# Mutations at the interface between a nanobody and a RelE/StbE toxin

The target was a bacterial mRNA interferase of the RelE/StbE family, the toxin of a type II toxin-antitoxin system. The site lay mainly on its β-strands and neighbouring loops, where hydrophobic and charged side chains sat close together.

Target sequence: MVLYKTPSFIRAAKQLIKKNPYISNDFKNTLEKLAEDPFDAQLKTHKLKGRLFGSYACSVNYEIRIIFQLIKDDDKREKIILFEGIGTHDNVY

Starting design, a 124-residue nanobody: DVQLVESGGGLVHPGGSLRLSCAASGRLFSYLAMGWFRQAPGKDREFVAAITPSGSKTYYADSVQGRFTISRDNDKNSVYLQMNSLKPEDTAVYYCAALFRGRGLGDEDAVAYWGRGTQVTVSS

Here is the predicted structure of the unmutated complex.
């Protein structure tokens, strides 16, 4: 998987980790799992509905979610993760 | 990372024409819808035009419909805005935007990446 981050995702992740430094390892581990297999059972990845239709959410922990899109690059036979957002359930949905 | 670089802005008289270009870096370009937004002094940034990833559909704000044409060249990773019959109210900084897939094309919250902007001034 190739990971693409947006400026808004980077800002949100930095702010979240600054306020909650203890999630830093969970965040790093979540990114590593996403890069290997976004449908790893530990990630609890699921499709979103409503205004975020077409995106997926996965769990960093019981509270924190990452929102992303999956794009298949047929020309390079690669899968791309485009990060959209990160935060608590109430803040990202 | 995706970078968007606009060019082609400048000063033009009313009734004139300009063509804006936006060059994108990276492999995401052909998978994302692209658009143009603009911000006039003292006003909120507003939607101008958008084009689907394949280029099969285009969308325009009412204020520019019939005067502006958005197009894209996926081989050159480029988006264009042909602006004809320019009016003083078209004066603004124009921003290229790459959009998240499946979002409302005129929504700023749908923008994944912004360009730095290019100035267009329509004046006598």
């Amino acid at each position: 998987m190739v990971l693409y981050k947006t400026p808004s995702f980077i800002r949100a992740a930095k702010q979240l980790i600054k306020k909650n430094p203890y999630i830093s390892n969970d965040f790093k581990n979540t990114l590593e799992k996403l890069a290997e297999d976004p449908f790893d059972a530990q990630l609890k990845t699921h499709k979103l509905k409503g205004r975020l239709f077409g995106s997926y959410a996965c769990s960093v922990n019981y509270e924190i979610r990452i929102i992303f899109q999956l794009i298949k690059d047929d020309d390079k036979r690669e899968k791309i993760i485009l990060f959209e957002g990160i935060g608590t359930h109430d803040n990202v949905y | 990372d995706v970078q968007l670089v606009e060019s082609g802005g400048g000063l033009v008289h009313p009734g004139g024409s300009l063509r804006l270009s936006c060059a994108a870096s990276g492999r995401l370009f052909s998978y994302l819808a692209m658009g143009w937004f603009r911000q006039a002094p003292g006003k909120d940034r507003e939607f101008v035009a958008a084009i689907t990833p394949s280029g099969s559909k285009t969308y325009y704000a009412d204020s520019v419909q019939g005067r502006f044409t958005i197009s894209r060249d996926n081989d050159k990773n480029s988006v264009y805005l042909q602006m004809n019959s320019l009016k003083p109210e078209d004066t603004a900084v124009y921003y290229c935007a790459a959009l998240f897939r499946g979002r409302g094309l005129g929504d700023e919250d749908a923008v994944a990446y912004w360009g730095r902007g290019t100035q267009v001034t329509v004046s006598s």

Residues were numbered sequentially along each chain, without an antibody numbering scheme. All structures and binding outcomes were predictions drawn from modelled interfaces, and none was measured. Every mutation was made in the binder, on the best design so far, and was carried forward only if the candidate improved on that design.

## 1. R103→G and Y113→E

Following R103→G and Y113→E, both in CDR3, predicted affinity fell sharply relative to the starting design. R103 had packed against target L52, hydrogen-bonded to S55 and the F53 backbone, and formed a salt bridge with E84. Y113 had rested on target T6, P7 and L82 and hydrogen-bonded to the K5 backbone. The candidate could not be placed reliably on the target, and either mutation might have been responsible.

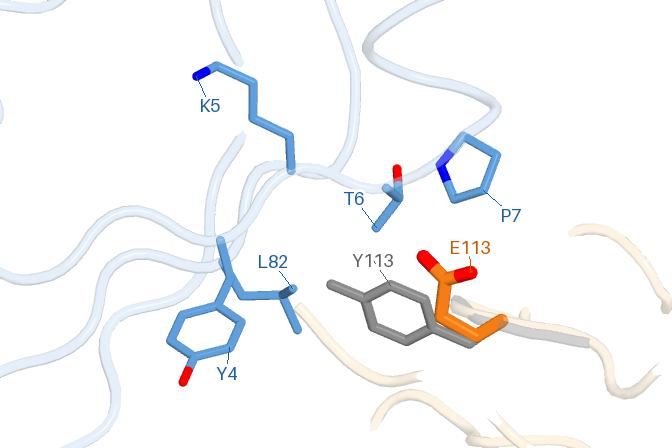
Y113→E overlaid on the earlier pose near target K5, T6, P7 and L82, with the old side chain gray, the new one orange and target residues blue. Here and below, any dashes link polar atoms that lie close in one sampled model; the discussion ignores those that don't recur across predictions.

## 2. Y31→E and F100→R

The candidate carrying Y31→E and F100→R was predicted to bind far more weakly than the starting design. In CDR1, Y31 had packed on target I71 and D73 and hydrogen-bonded to D73. In CDR3, F100 had lain against target T6, Q69, L82 and E84. No dependable pose emerged. Glutamate beside an aspartate and arginine on a partly hydrophobic surface were both plausible liabilities.

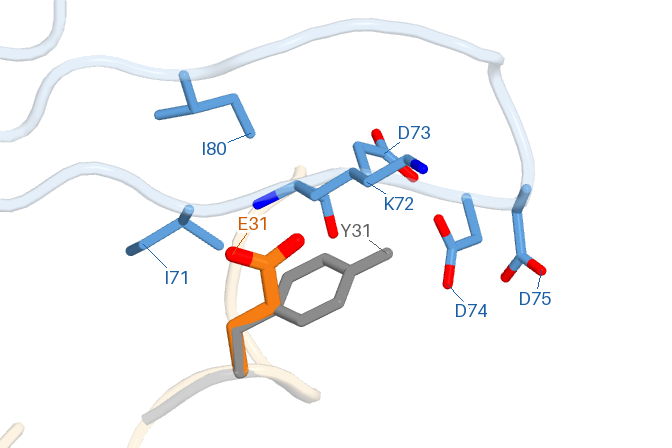
Y31→E overlaid on the earlier pose near target I71 and D73.

## 3. R27→I

With R27→I, the modelled association deteriorated severely. This CDR1 arginine had packed against target K76 and formed a salt bridge with E78, which isoleucine could not do. The candidate's position was left uncertain, suggesting that a long, charged side chain suited this polar edge of the site.

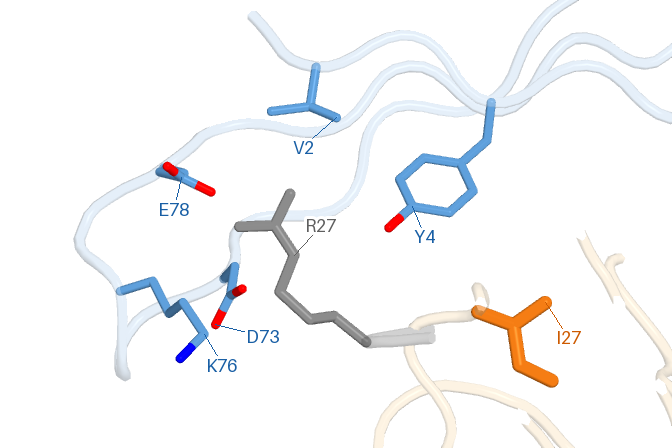
R27→I overlaid on the earlier pose near target D73, K76 and E78.

## 4. A33→P

Predicted affinity increased following A33→P, and this candidate became the best design so far. Neither alanine nor proline at this CDR1 position made steady contact with the target, but the adjacent binder residue, L32, now packed on target L82. Because proline restricts the backbone, it may have acted indirectly by holding L32 toward the site.

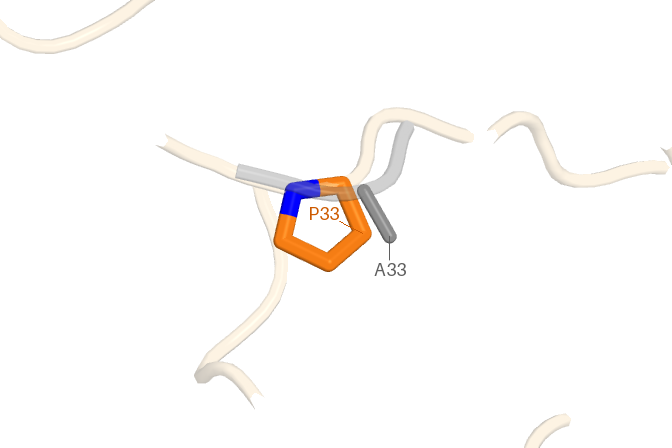
A33→P, with no target residue near enough to be drawn.

## 5. Y31→R

The Y31→R candidate was expected to bind more weakly than the best design so far, which now contained P33. Arginine still packed on target I71 and D73, but hydrogen-bonded to the K72 backbone instead of to D73. A positive charge beside that aspartate thus brought no net benefit, possibly because a flexible chain fitted less well than the tyrosine ring.

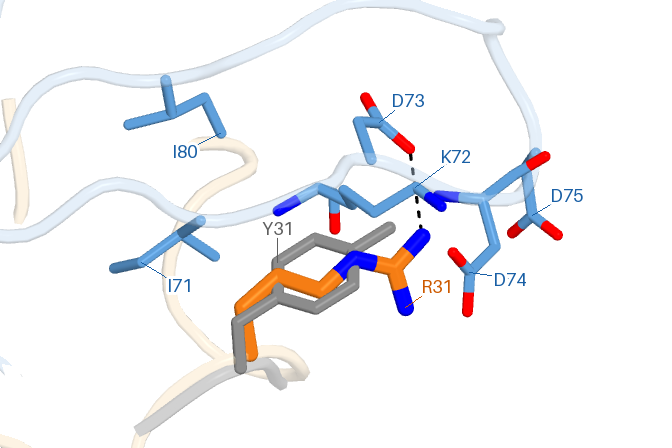
Y31→R beside target I71, K72 and D73.

## 6. R27→G and R103→F

With R27→G and R103→F, the predicted association worsened. In the P33 design, R27 formed a salt bridge with target D73 while lying against the like-charged K76, whereas glycine only grazed target Y4. Phenylalanine at 103 packed on target L52 and E84 but lacked the arginine's hydrogen bonds and salt bridge. Binder Y31 gained a hydrogen bond to target E78, which apparently did not offset the combined losses.

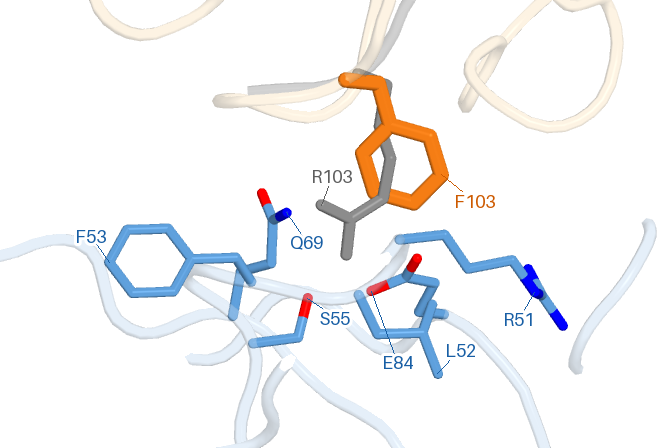
R103→F beside target L52, F53, S55 and E84.

## 7. F100→R and G102→L

Computed affinity dropped steeply following F100→R and G102→L, both in CDR3. Arginine replaced the ring lying against target T6, Q69, L82 and E84, while leucine added bulk where glycine had only brushed target F53. No trustworthy pose was obtained. Crowding at either position, or lost loop flexibility, could have contributed.

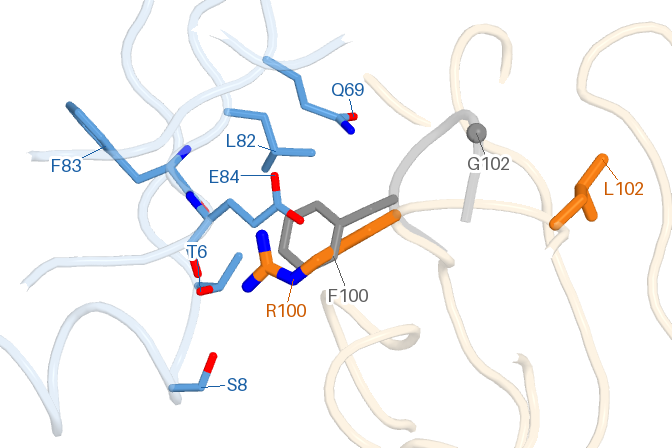
F100→R and G102→L overlaid on the earlier pose near target T6, Q69, L82 and E84.

## 8. Y31→F and R101→W

The candidate with Y31→F and R101→W was predicted to bind much more weakly than the best design so far. Phenylalanine packed on target I71, D73 and I80, but had no hydroxyl to bond with D73. Tryptophan in CDR3 kept the backbone hydrogen bond from position 101 to target Q69 and lost the arginine's packing on I71. Binder R27 gained contact with target Y4. Either loss could have outweighed the added packing.

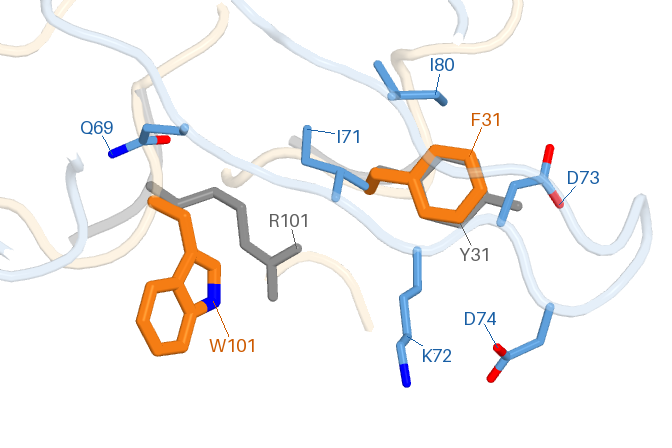
Y31→F and R101→W near target Q69, I71, D73 and I80.

## 9. R101→Y

With R101→Y alone, the modelled association declined. As with tryptophan, the backbone hydrogen bond to target Q69 survived while the packing on I71 disappeared. The side chain therefore seemed to matter independently of that bond, perhaps because arginine's long, flexible stem lay more comfortably along the isoleucine.

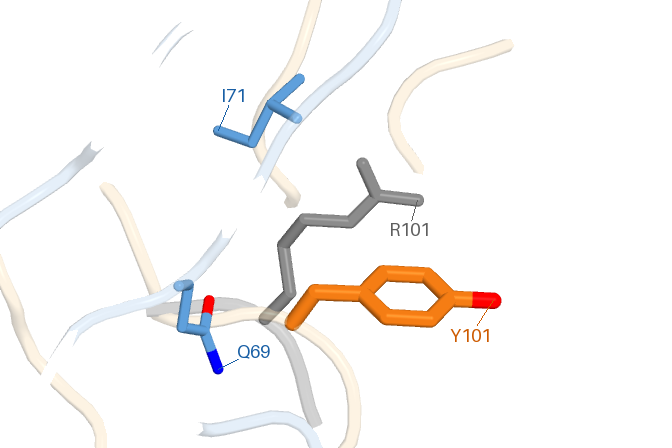
R101→Y beside target Q69 and I71.

## 10. L28→P and L32→K

Predicted affinity decreased greatly following L28→P and L32→K, both in CDR1. L28 had packed on target Y4 and I80, and L32 on target L82. The candidate had no well-defined pose. Proline may have distorted the loop, and lysine would have brought a charge to a hydrophobic contact, but the effects could not be separated.

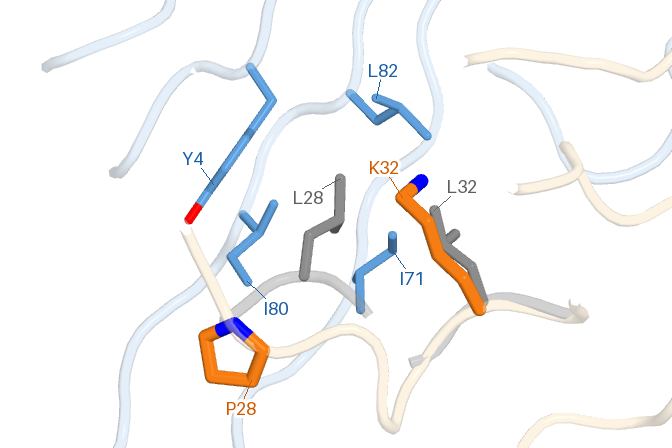
L28→P and L32→K overlaid on the earlier pose near target Y4, I80 and L82.

## 11. F100→W

The F100→W candidate was expected to bind far more weakly than the best design so far. Although the residue remained aromatic, no reliable pose was found. The space bounded by target T6, Q69, L82 and E84 probably could not accommodate the larger indole ring.

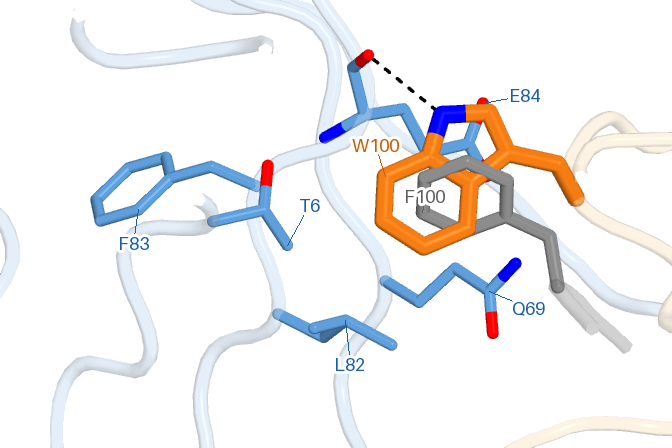
F100→W near target T6, Q69, L82 and E84.

## 12. L28→W and Y113→E

With L28→W and Y113→E, the computed association deteriorated sharply. Tryptophan made no lasting contact in place of leucine's packing on target Y4 and I80. Glutamate merely grazed target P7, losing the tyrosine's packing and its hydrogen bond to the K5 backbone. Binder R27 also left target D73 and K76, and F100 left T6, suggesting that the pair had shifted the wider interface.

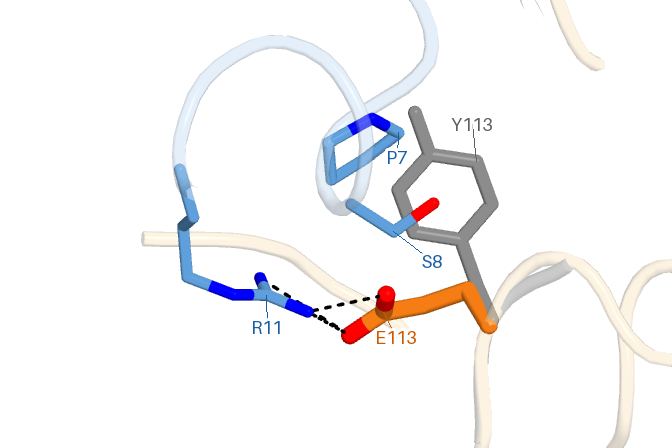
Y113→E near target P7, S8 and R11, with the old binder overlaid on the new pose.

## 13. Y31→M and A112→D

Following Y31→M and A112→D, predicted affinity was greatly reduced. Methionine could not reproduce the tyrosine's hydrogen bond to target D73, and aspartate introduced a charge in CDR3 where alanine had lightly touched target T6 and P7. The pose was too uncertain to show which mattered more.

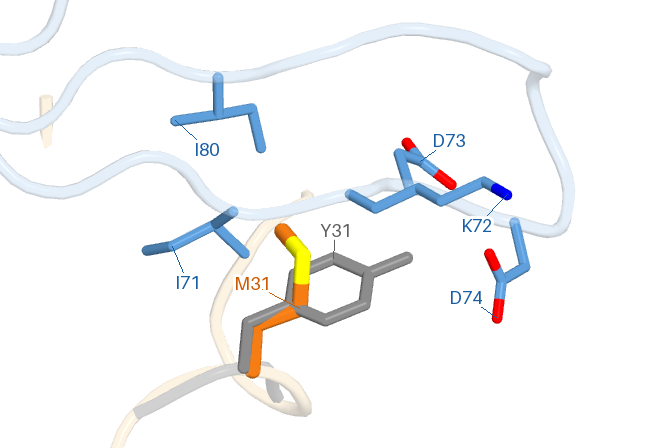
Y31→M overlaid on the earlier pose near target I71, D73 and I80.

## 14. Y113→V

The Y113→V candidate was predicted to bind more weakly than the best design so far. Valine packed on target Y4 but lost the contacts with T6, P7 and L82 and the hydrogen bond to the K5 backbone. The salt bridge from binder R27 to target D73 also disappeared. Hydrophobicity alone seemed insufficient at a position where tyrosine supplied both reach and hydrogen bonding.

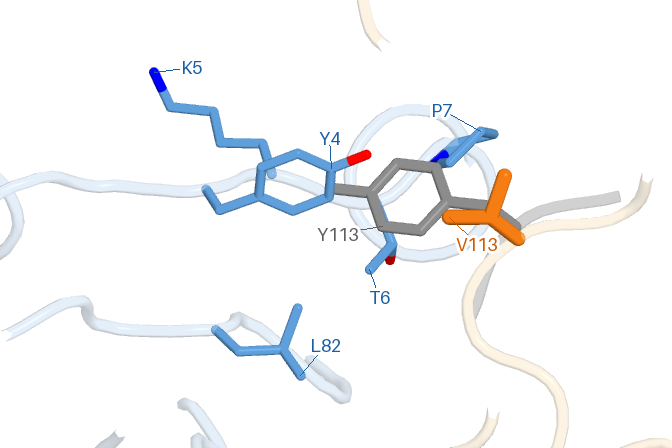
Y113→V beside target Y4, K5, T6, P7 and L82.

## 15. R101→H and R103→T

With R101→H and R103→T, the modelled association became much poorer. Histidine preserved both the backbone hydrogen bond to target Q69 and the packing on I71. Threonine made no steady contact, giving up the network with target L52, F53, S55 and E84, and binder R27 lost its interactions with the charges of target D73 and K76. The contacts pointed toward position 103, although neither mutation was tested alone.

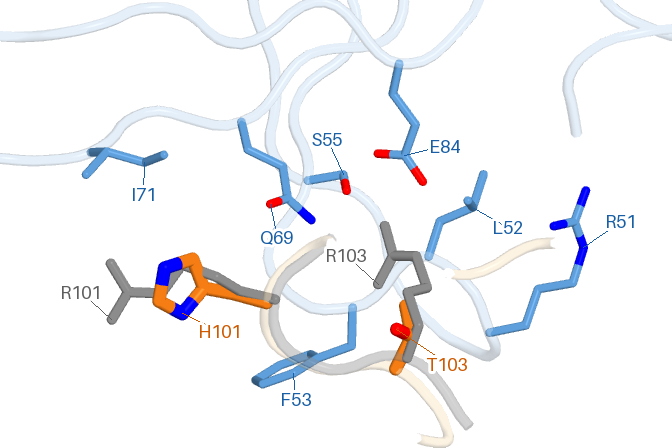
R101→H and R103→T near target L52, F53, S55, Q69, I71 and E84.

## 16. F100→L and G104→N

Predicted affinity rose following F100→L and G104→N, and both were carried forward. Leucine retained packing on target Q69 and E84 but not on T6 or L82. Asparagine, like the CDR3 glycine it replaced, had no steady target contact. Elsewhere, binder Y31 gained packing and a hydrogen bond with target E78, and R103 gained a hydrogen bond to the target R51 backbone, while R27 lost its salt bridge with D73. A smaller residue at 100 or an altered backbone at 104 may have let the loops settle better, but neither could be credited individually.

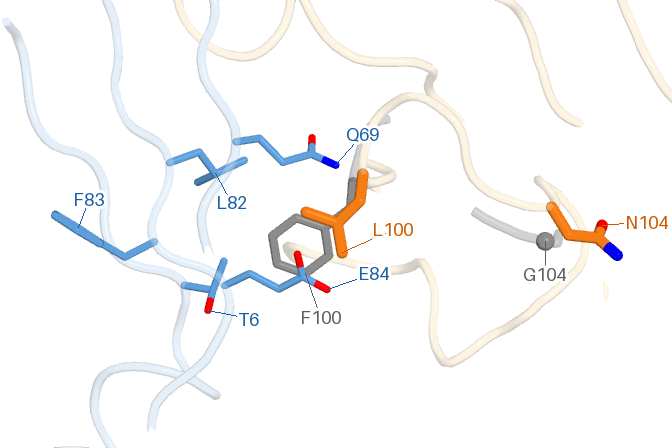
F100→L and G104→N near target T6, Q69, L82 and E84.

## 17. L32→H

The L32→H candidate was expected to bind far more weakly than the best design so far, which now included L100 and N104. Histidine scarcely reached target L82, against which leucine had packed. Binder Y31 lost its packing and hydrogen bond with target D73, and framework residue V2 lost contact with target Y4. A new hydrogen bond from Y31 to target Q69 and a restored salt bridge from R27 to D73 did not compensate. The hydrophobic contact at 32 may have helped to position the rest of CDR1.

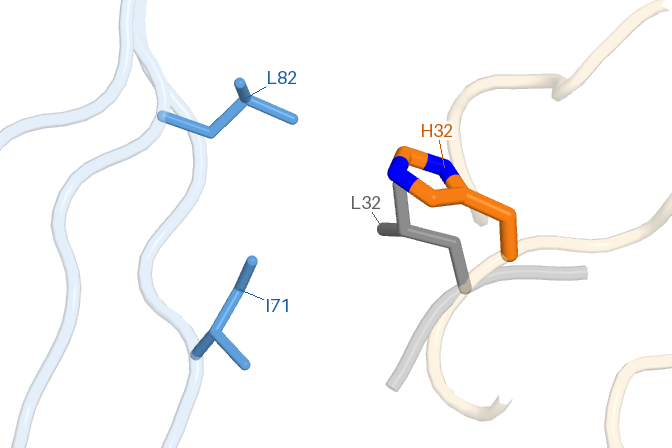
L32→H beside target I71 and L82.

## The resulting design and the preferences of the site

The best design overall was candidate 16, which combined A33→P, F100→L and G104→N. Its interface was modelled with confidence, and it was predicted to bind far more strongly than the starting design.

Final sequence: DVQLVESGGGLVHPGGSLRLSCAASGRLFSYLPMGWFRQAPGKDREFVAAITPSGSKTYYADSVQGRFTISRDNDKNSVYLQMNSLKPEDTAVYYCAALLRGRNLGDEDAVAYWGRGTQVTVSS

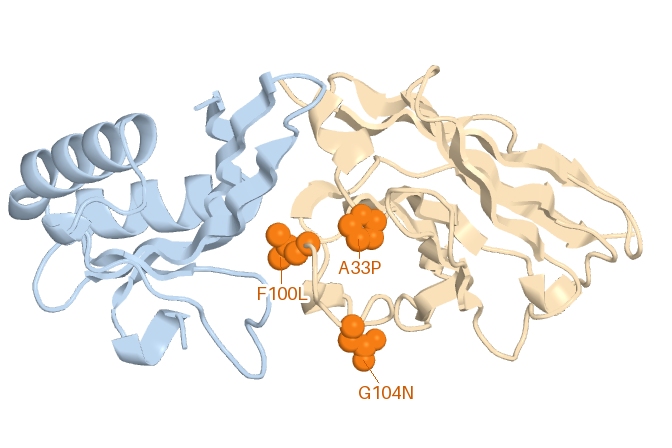
The final complex, with the target pale blue, the binder pale orange and side chains differing from the start shown as orange spheres.

Against the target's nonpolar strand residues, the predictions favoured moderately sized hydrophobic side chains, with binder V2 and L28 on target Y4 and binder L32 on L82. They favoured tyrosine where packing and hydrogen bonding coincided. Binder Y31 lay on target I71 and I80 while bonding to D73 and E78, and Y113 covered T6, P7 and L82 while bonding to the K5 backbone.

Arginine was preferred at binder position 27, paired with target E78, and at 101, along target I71 with its backbone bonded to Q69. It also appeared well suited to 103, where it reached target E84, S55 and the backbone from R51 to F53, although this position was only ever changed alongside another. Away from direct contact, the predictions favoured proline at 33, and they supported leucine at 100 and asparagine at 104 as a pair.

The clearest changes to avoid, each predicted to weaken binding on its own, were isoleucine at 27, arginine at 31, histidine at 32, tryptophan at 100, tyrosine at 101 and valine at 113. New charges at 32, 100 or 113 also fared poorly, though only in combination with other mutations. Overall, the predictions favoured keeping the tyrosines and arginines that carried the interface and adjusting the loop residues around them.